Side-chain replacements in a nanobody against structural protein P5

The surface of structural protein P5 from Gammaproteobacteria that this nanobody covers is mostly helical. It comprises the C-terminal end of the chain and neighbouring helices and loops, and it mixes nonpolar, polar and charged side chains.

The target sequence is: MLHKAKQYTNLPRGIRNNNPLNIRENAGTDYQWEGERIKDDDPEFEEFTNPVYGIRAGARVLASYRRRGVVTLGDIIATWAPPTENDTESYINGVAQATGLQPYNTVEPNHYPALIAAMIRHENGIQPYSMELIRTGVALA

The starting nanobody sequence is: QLQLVESGGGLVQAGGSMRLSCAASRNIGNIVPGWHRQAPGKQRELVAKIYEDFTIYADSVKGRFTISRDNTKNTVYLQMNSLKVEDTAVYYCAAQDLTTYETYWGQGTQVTVSS

Structure prediction before any mutation:
Amino acid sequence: MLHKAKQYTNLPRGIRNNNPLNIRENAGTDYQWEGERIKDDDPEFEEFTNPVYGIRAGARVLASYRRRGVVTLGDIIATWAPPTENDTESYINGVAQATGLQPYNTVEPNHYPALIAAMIRHENGIQPYSMELIRTGVALA
Amino acid sequence: QLQLVESGGGLVQAGGSMRLSCAASRNIGNIVPGWHRQAPGKQRELVAKIYEDFTIYADSVKGRFTISRDNTKNTVYLQMNSLKVEDTAVYYCAAQDLTTYETYWGQGTQVTVSS
């Protein structure tokens, strides 16, 4: 018990889970993400064996948004982090500042690495991954 | 502008092995190569994809199929082991250019697995 509490204070949950975009467990479907851990130590959020797979999962969610017409920076973040559960305006503004995009700009797939980096920093307070790793996860999506 | 030519298909008995090759007309270092397949009456589905040191496989082929590439030969391979009748399909080499976001397709090669 003490060991687990100390573990939480050392690393953000998303970084510990290799799920830096905090993809939630998909309890109502049979879908399984590539690279999920078999042992589930976090019933609310997905756990991955390598951060490349967690980043890929996030990129696939963004691609799904694009197929549904959720394409502006503001709409993407509001869908990702709805205002009923989040300070969505602050999130949008932080990501806009980090990426150089305006909330009304359409996000194209070539923006995904920078967008994901900004989202990781917002979700976890730190962005510890190389851009090469982030681009790799996006390329596999 | 990128041309992809598959080879290695044909007839094989269930339980057997087969290796597909895909030759690209130019360097594949900045593209995401992969294999798709389309069985009669079904939609085309992803089989495998590779980028840098990471691979993605369809659940139906994990543990049986291996994708690899040789950048010096601009060639992508699909090693298919423990073949099943349900693996019967036309197999397509595909490559997505990360600069243009265009996907290029080969003409396909038939793989037929007999019981």

Residues are numbered sequentially along each chain, not by an antibody convention. The starting binder meets P5 mainly through its second and third complementarity-determining regions, CDR2 and CDR3. Each mutant is compared with the template, meaning the best design so far, and only an improvement is carried forward. All structures are computed, so every effect on binding is a prediction drawn from them and not a measurement.

The first mutant combines Y51T and T55L in CDR2. Binder Y51 rests against target T136, A139 and L140, while T55 only grazes target E34 and Y53. The binder carrying both replacements is predicted to underperform the template by a wide margin. No reliable bound arrangement emerges. Threonine may be too short to cover the surface under the tyrosine ring, but its effect cannot be separated from that of T55L.

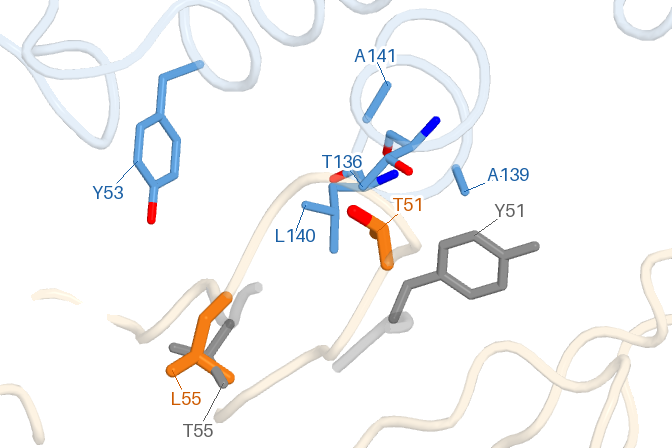
Y51T and T55L are laid onto the template's pose, with old side chains gray, new ones orange, and target Y53, T136, A139, L140 and A141 blue. Each close-up shows one of several predicted models, with close polar atoms joined by dashes; the text goes by what most predictions agree on, which may be fewer bonds.

The next replacement, F54I, alters a CDR2 ring that touches target V52, T136 and L140. Its computed effect is to leave binding about as it was, and the template is retained. Isoleucine contacts target V52, Y53 and L140. Binder K49 and Q96 gain contacts with target A139, while binder Y51 loses A139 and L140. A branched hydrocarbon seems an adequate substitute for the ring on this nonpolar patch.

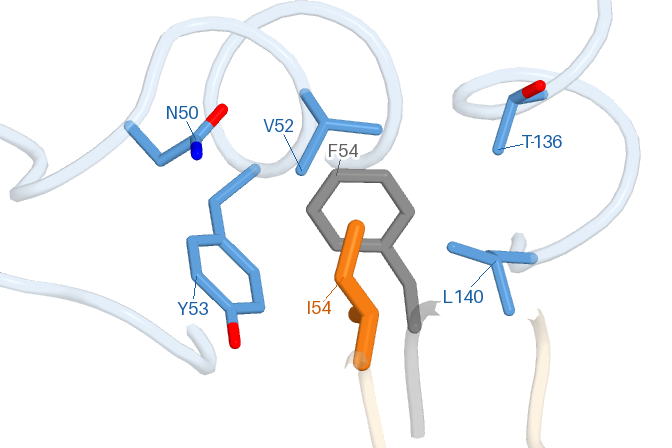
F54I is shown with target N50, V52, Y53, T136 and L140.

F54R and I56D change the same phenylalanine together with a CDR2 isoleucine that lies against target E34, Y53, R56 and L140. Against the template, the pair is predicted to make a far poorer binder. The mutant cannot be placed with confidence, plausibly because two charged groups would have to shed water to cover target L140, although either replacement could be responsible.

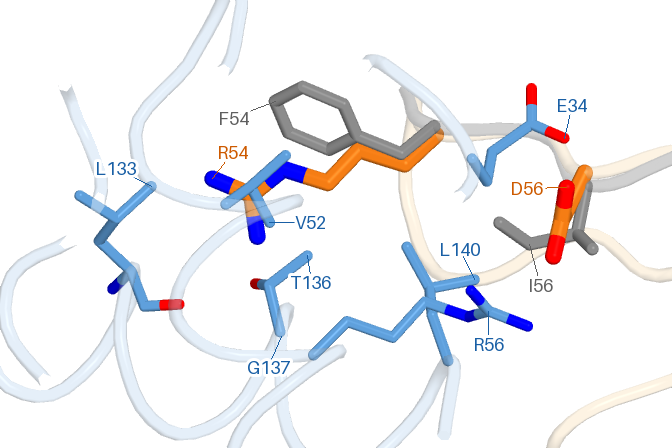
F54R and I56D are laid onto the template's pose near target E34, V52, R56, T136 and L140.

Another mutant joins Y51H to T99E. Binder Y51 contacts target T136, A139 and L140, whereas T99 in CDR3 has no persistent partner. The combination is likely to benefit binding and becomes the template. Histidine keeps the tyrosine's contacts, and E99 remains unengaged. Binder E52 now packs against target T136, which binder F54 leaves. A smaller ring may fit more comfortably, but neither replacement can be credited alone.

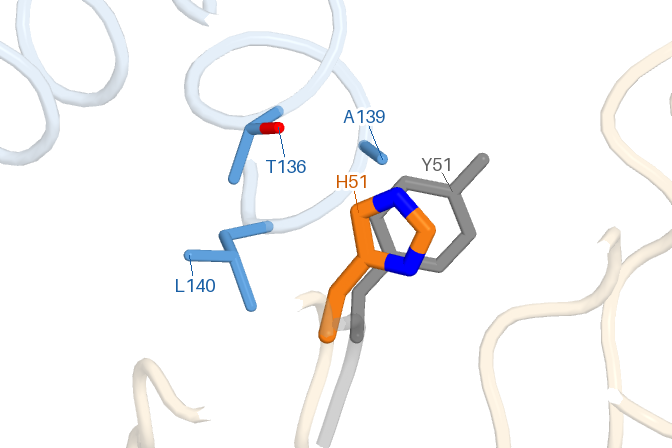
Y51H is shown with target T136, A139 and L140.

F54I is then paired with I56D. In this template, binder F54 touches target N50, V52, Y53 and L140, and binder I56 touches target E34, Y53, R56 and L140. With both swapped in, the nanobody is expected to end up a much weaker binder. It adopts no dependable pose. Because F54I alone is tolerated in the earlier template, suspicion falls on the aspartate, which removes nonpolar surface and may repel target E34.

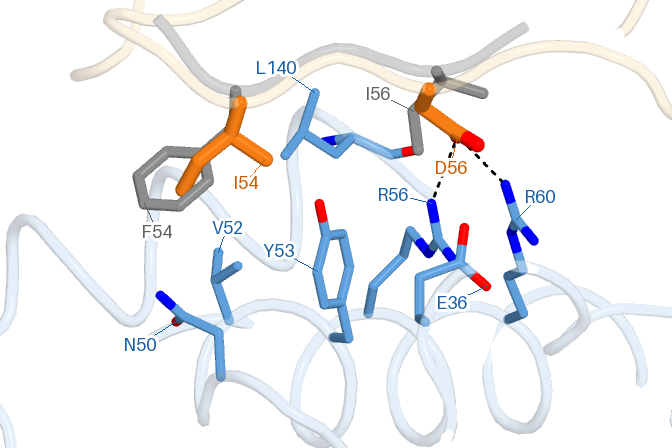
F54I and I56D are shown with target N50, V52, Y53, R56, R60 and L140.

Y101M replaces a CDR3 tyrosine whose only steady contact is target N110. This mutant is predicted to outperform the template and takes its place. Methionine reaches target N110, P113, R135, V138 and A139, suggesting that a flexible chain settles where a rigid ring cannot. Binder V32 and Q96 also meet target A139, and the backbone of binder L98 hydrogen-bonds to target R135, although binder H51 and E52 lose packing contacts.

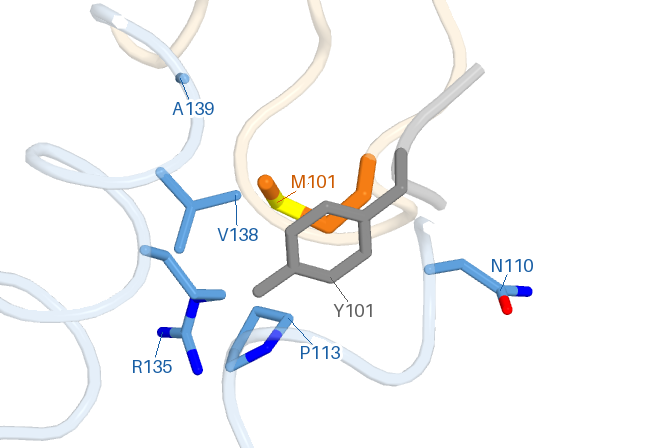
Y101M is shown with the old binder laid onto the new pose, beside target N110, P113, R135, V138 and A139.

I56K and L98W alter two loops at once. Binder I56 sits against target E34, Y53, R56 and L140, while L98 both packs against and hydrogen-bonds to target R135. Their modelled effect is to reduce binding sharply, and no credible complex results. Lysine could be repelled by target R56, and tryptophan could be too bulky for its site, but the two explanations remain unresolved.

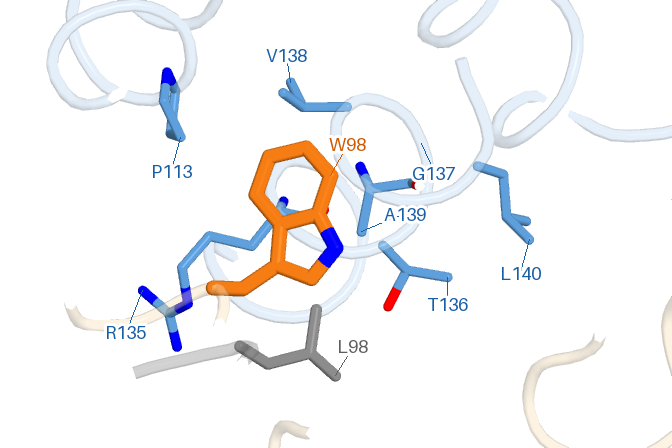
L98W is laid onto the template's pose near target P113, R135, T136, V138 and A139.

E52L removes a CDR2 carboxylate that lies close to the like-charged target E132. Relative to the template, it is predicted to leave binding essentially unchanged, so it is not kept. Leucine finds no lasting contact. Any repulsion that it relieves is probably small, as is common between charges surrounded by water.

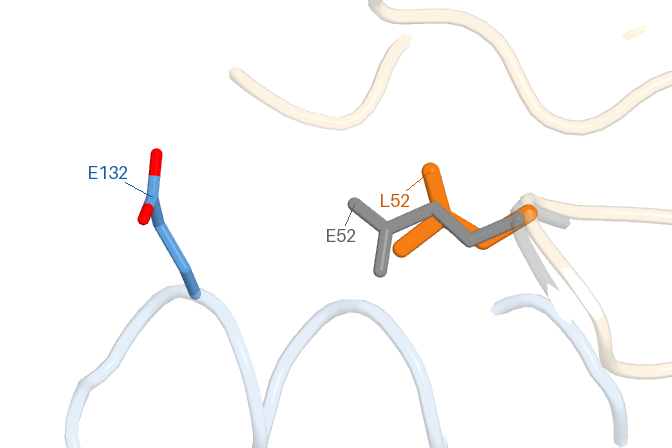
E52L is shown with target E132.

L98I exchanges the CDR3 leucine lying against target R135 for its isomer. The replacement is likely to be neutral for binding, and leucine stays. Isoleucine preserves both the packing and the backbone hydrogen bond to R135, which may explain why the altered branching matters little in this template.

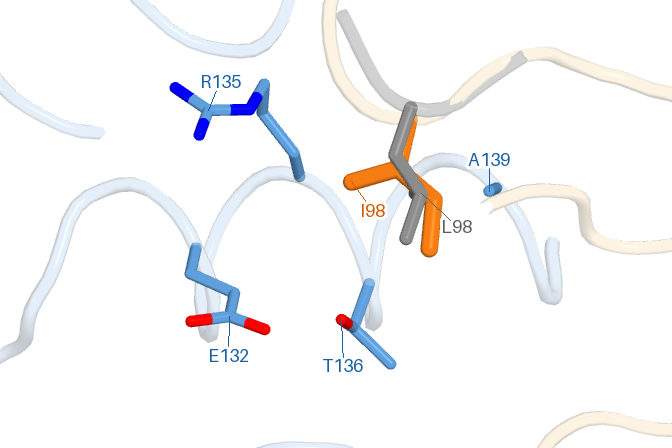
L98I is shown with target E132, R135, T136 and A139.

F54K puts lysine in place of the ring that covers target N50, V52, Y53 and L140. After this swap, the nanobody is computed to bind far more weakly, with no well-defined position on P5. This single replacement supports the inference that the largely nonpolar patch accommodates a positive charge poorly.

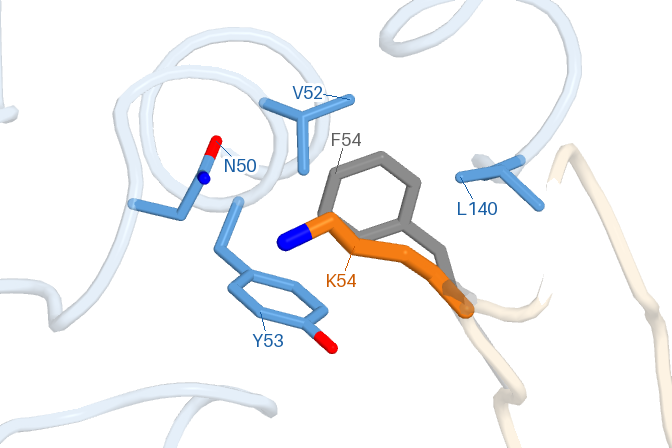
F54K is laid onto the template's pose beside target N50, V52, Y53 and L140.

I31Y changes a CDR1 residue that makes no steady contact with P5. The binder carrying it is predicted to outperform the template, and the replacement is carried forward. Tyrosine makes no steady contact either, so the interface contacts do not explain the gain. An indirect effect on loop conformation is possible.

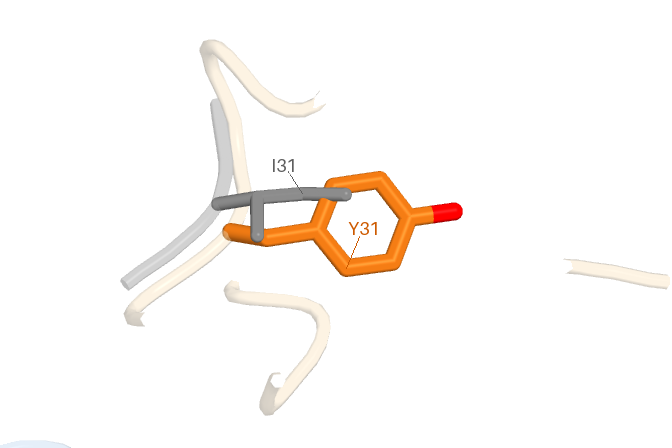
I31Y is shown with no target residue close enough to be drawn.

L98N introduces a polar amide where the binder's leucine packs against target R135. Its predicted effect is a large reduction in binding. Asparagine only brushes target R135 and A139, and the pose shifts. Binder H51 regains target L140, but binder Q96 loses target A139, and binder M101 loses target P113 and R135. The leucine may therefore help to position the rest of CDR3.

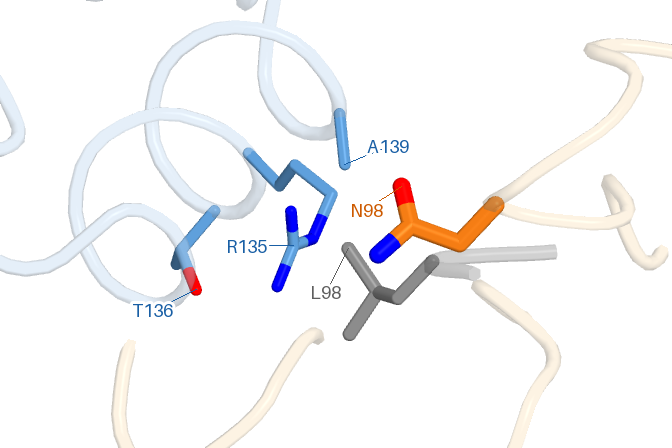
L98N is shown with target R135, T136 and A139.

V32F enlarges a CDR1 side chain that touches target A139. Against the template, it is expected to yield a much poorer binder. No convincing bound pose is found. Since valine already reaches the target, a phenyl ring probably has too little room and holds the surfaces apart.

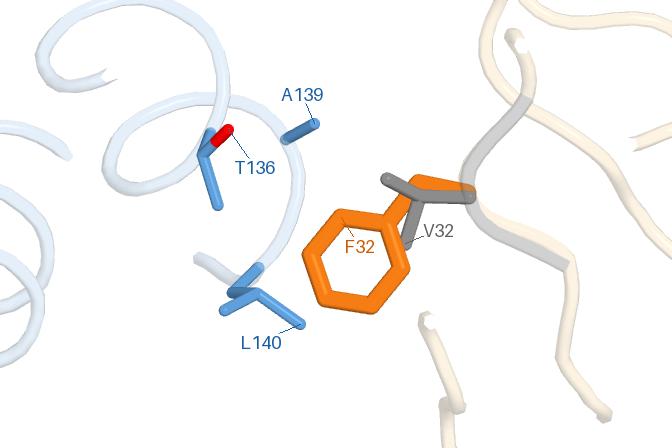
V32F is laid onto the template's pose near target T136, A139 and L140.

F54H is combined with M101Y, which restores the original tyrosine. Binder F54 covers target N50, V52, Y53 and L140, and binder M101 covers target N110, P113, R135, V138 and A139. Together the replacements are likely to be strongly detrimental to binding. Histidine retains only target V52, tyrosine touches target P109, N110 and V138, and binder Q96 and L98 lose their packing. Poorer coverage of both patches is a plausible cause, though the share of each is unknown.

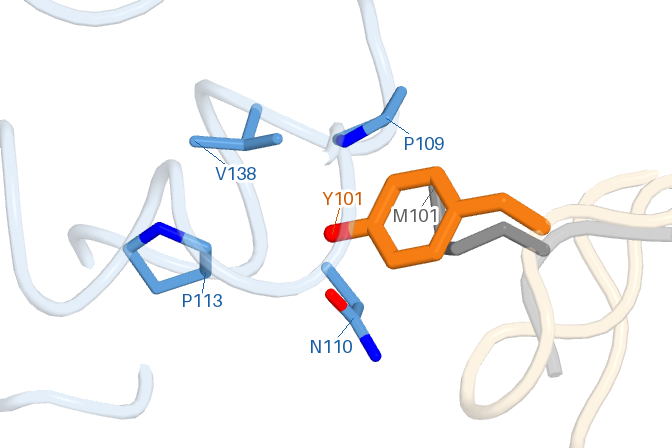
M101Y is shown with the old binder laid onto the new pose, beside target P109, N110, P113 and V138.

L98I recurs, now in the template containing Y31, where the leucine still leans on target R135. With isoleucine swapped in, the nanobody is predicted to end up a weaker binder. Isoleucine packs against R135 and makes a backbone hydrogen bond to it, and binder E99 gains a salt bridge to the same arginine. These contacts do not account for the decline, and the earlier neutral result suggests that the effect depends on the surrounding sequence.

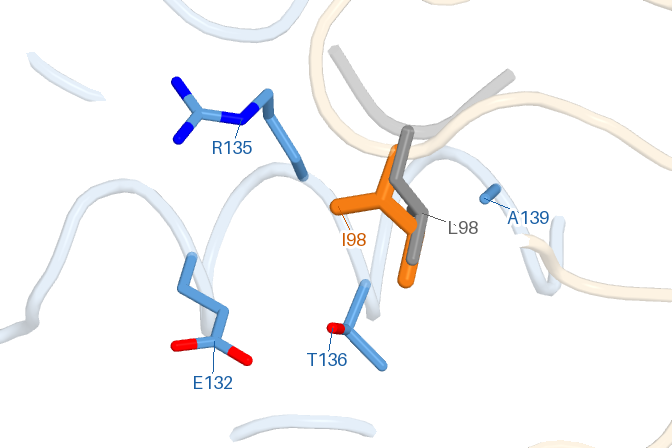
L98I is shown beside target E132, R135, T136 and A139.

F54S substitutes a small polar side chain for the ring contacting target N50, V52, Y53 and L140. This mutant is predicted to underperform the template in binding P5. Serine makes only glancing contact with target Y53 and L140, and presumably leaves much of the nonpolar patch uncovered.

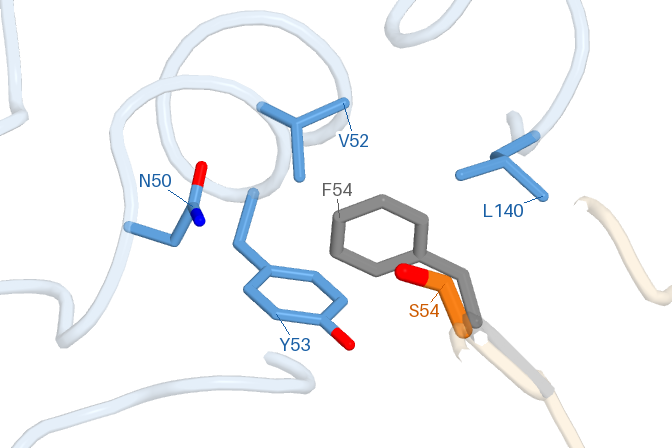
F54S is shown with target N50, V52, Y53 and L140.

The best design overall carries I31Y, Y51H, T99E and Y101M. It is predicted to bind far better than the starting nanobody, although confidence in its modelled interface is moderate.

Its sequence is: QLQLVESGGGLVQAGGSMRLSCAASRNIGNYVPGWHRQAPGKQRELVAKIHEDFTIYADSVKGRFTISRDNTKNTVYLQMNSLKVEDTAVYYCAAQDLETMETYWGQGTQVTVSS

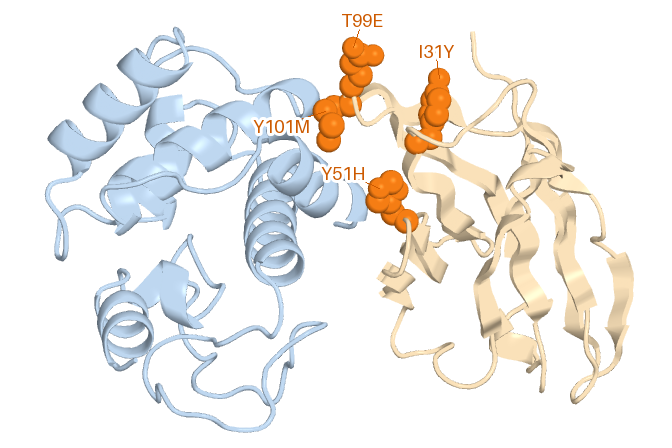
The whole final complex is shown with the target pale blue, the binder pale orange, and side chains that differ from the start as orange spheres.

The predictions favor a binder that lays nonpolar side chains around the C-terminal helix of P5. In CDR2, position 54 suits a substantial hydrophobic residue, phenylalanine or, in the starting background, isoleucine, against target V52, Y53 and L140, with binder I56 alongside. In CDR3, methionine is preferred to tyrosine at position 101, where it reaches target P113, R135, V138 and A139, and leucine is the most dependable choice at position 98. Binder V32 and Q96 flank target A139. Binder K49 hydrogen-bonds to the target backbone at A139 and A141, and binder K62 forms a salt bridge with target E34, although K49, K62 and Q96 are untested by replacement.

The models also favor binder Y31 and the H51 and E99 pair, for reasons the contacts leave unclear. They argue against lysine or serine at binder position 54, asparagine at 98 and a bulky ring at 32. Charge at position 56 is also best avoided, with the caution that this evidence comes only from double mutants.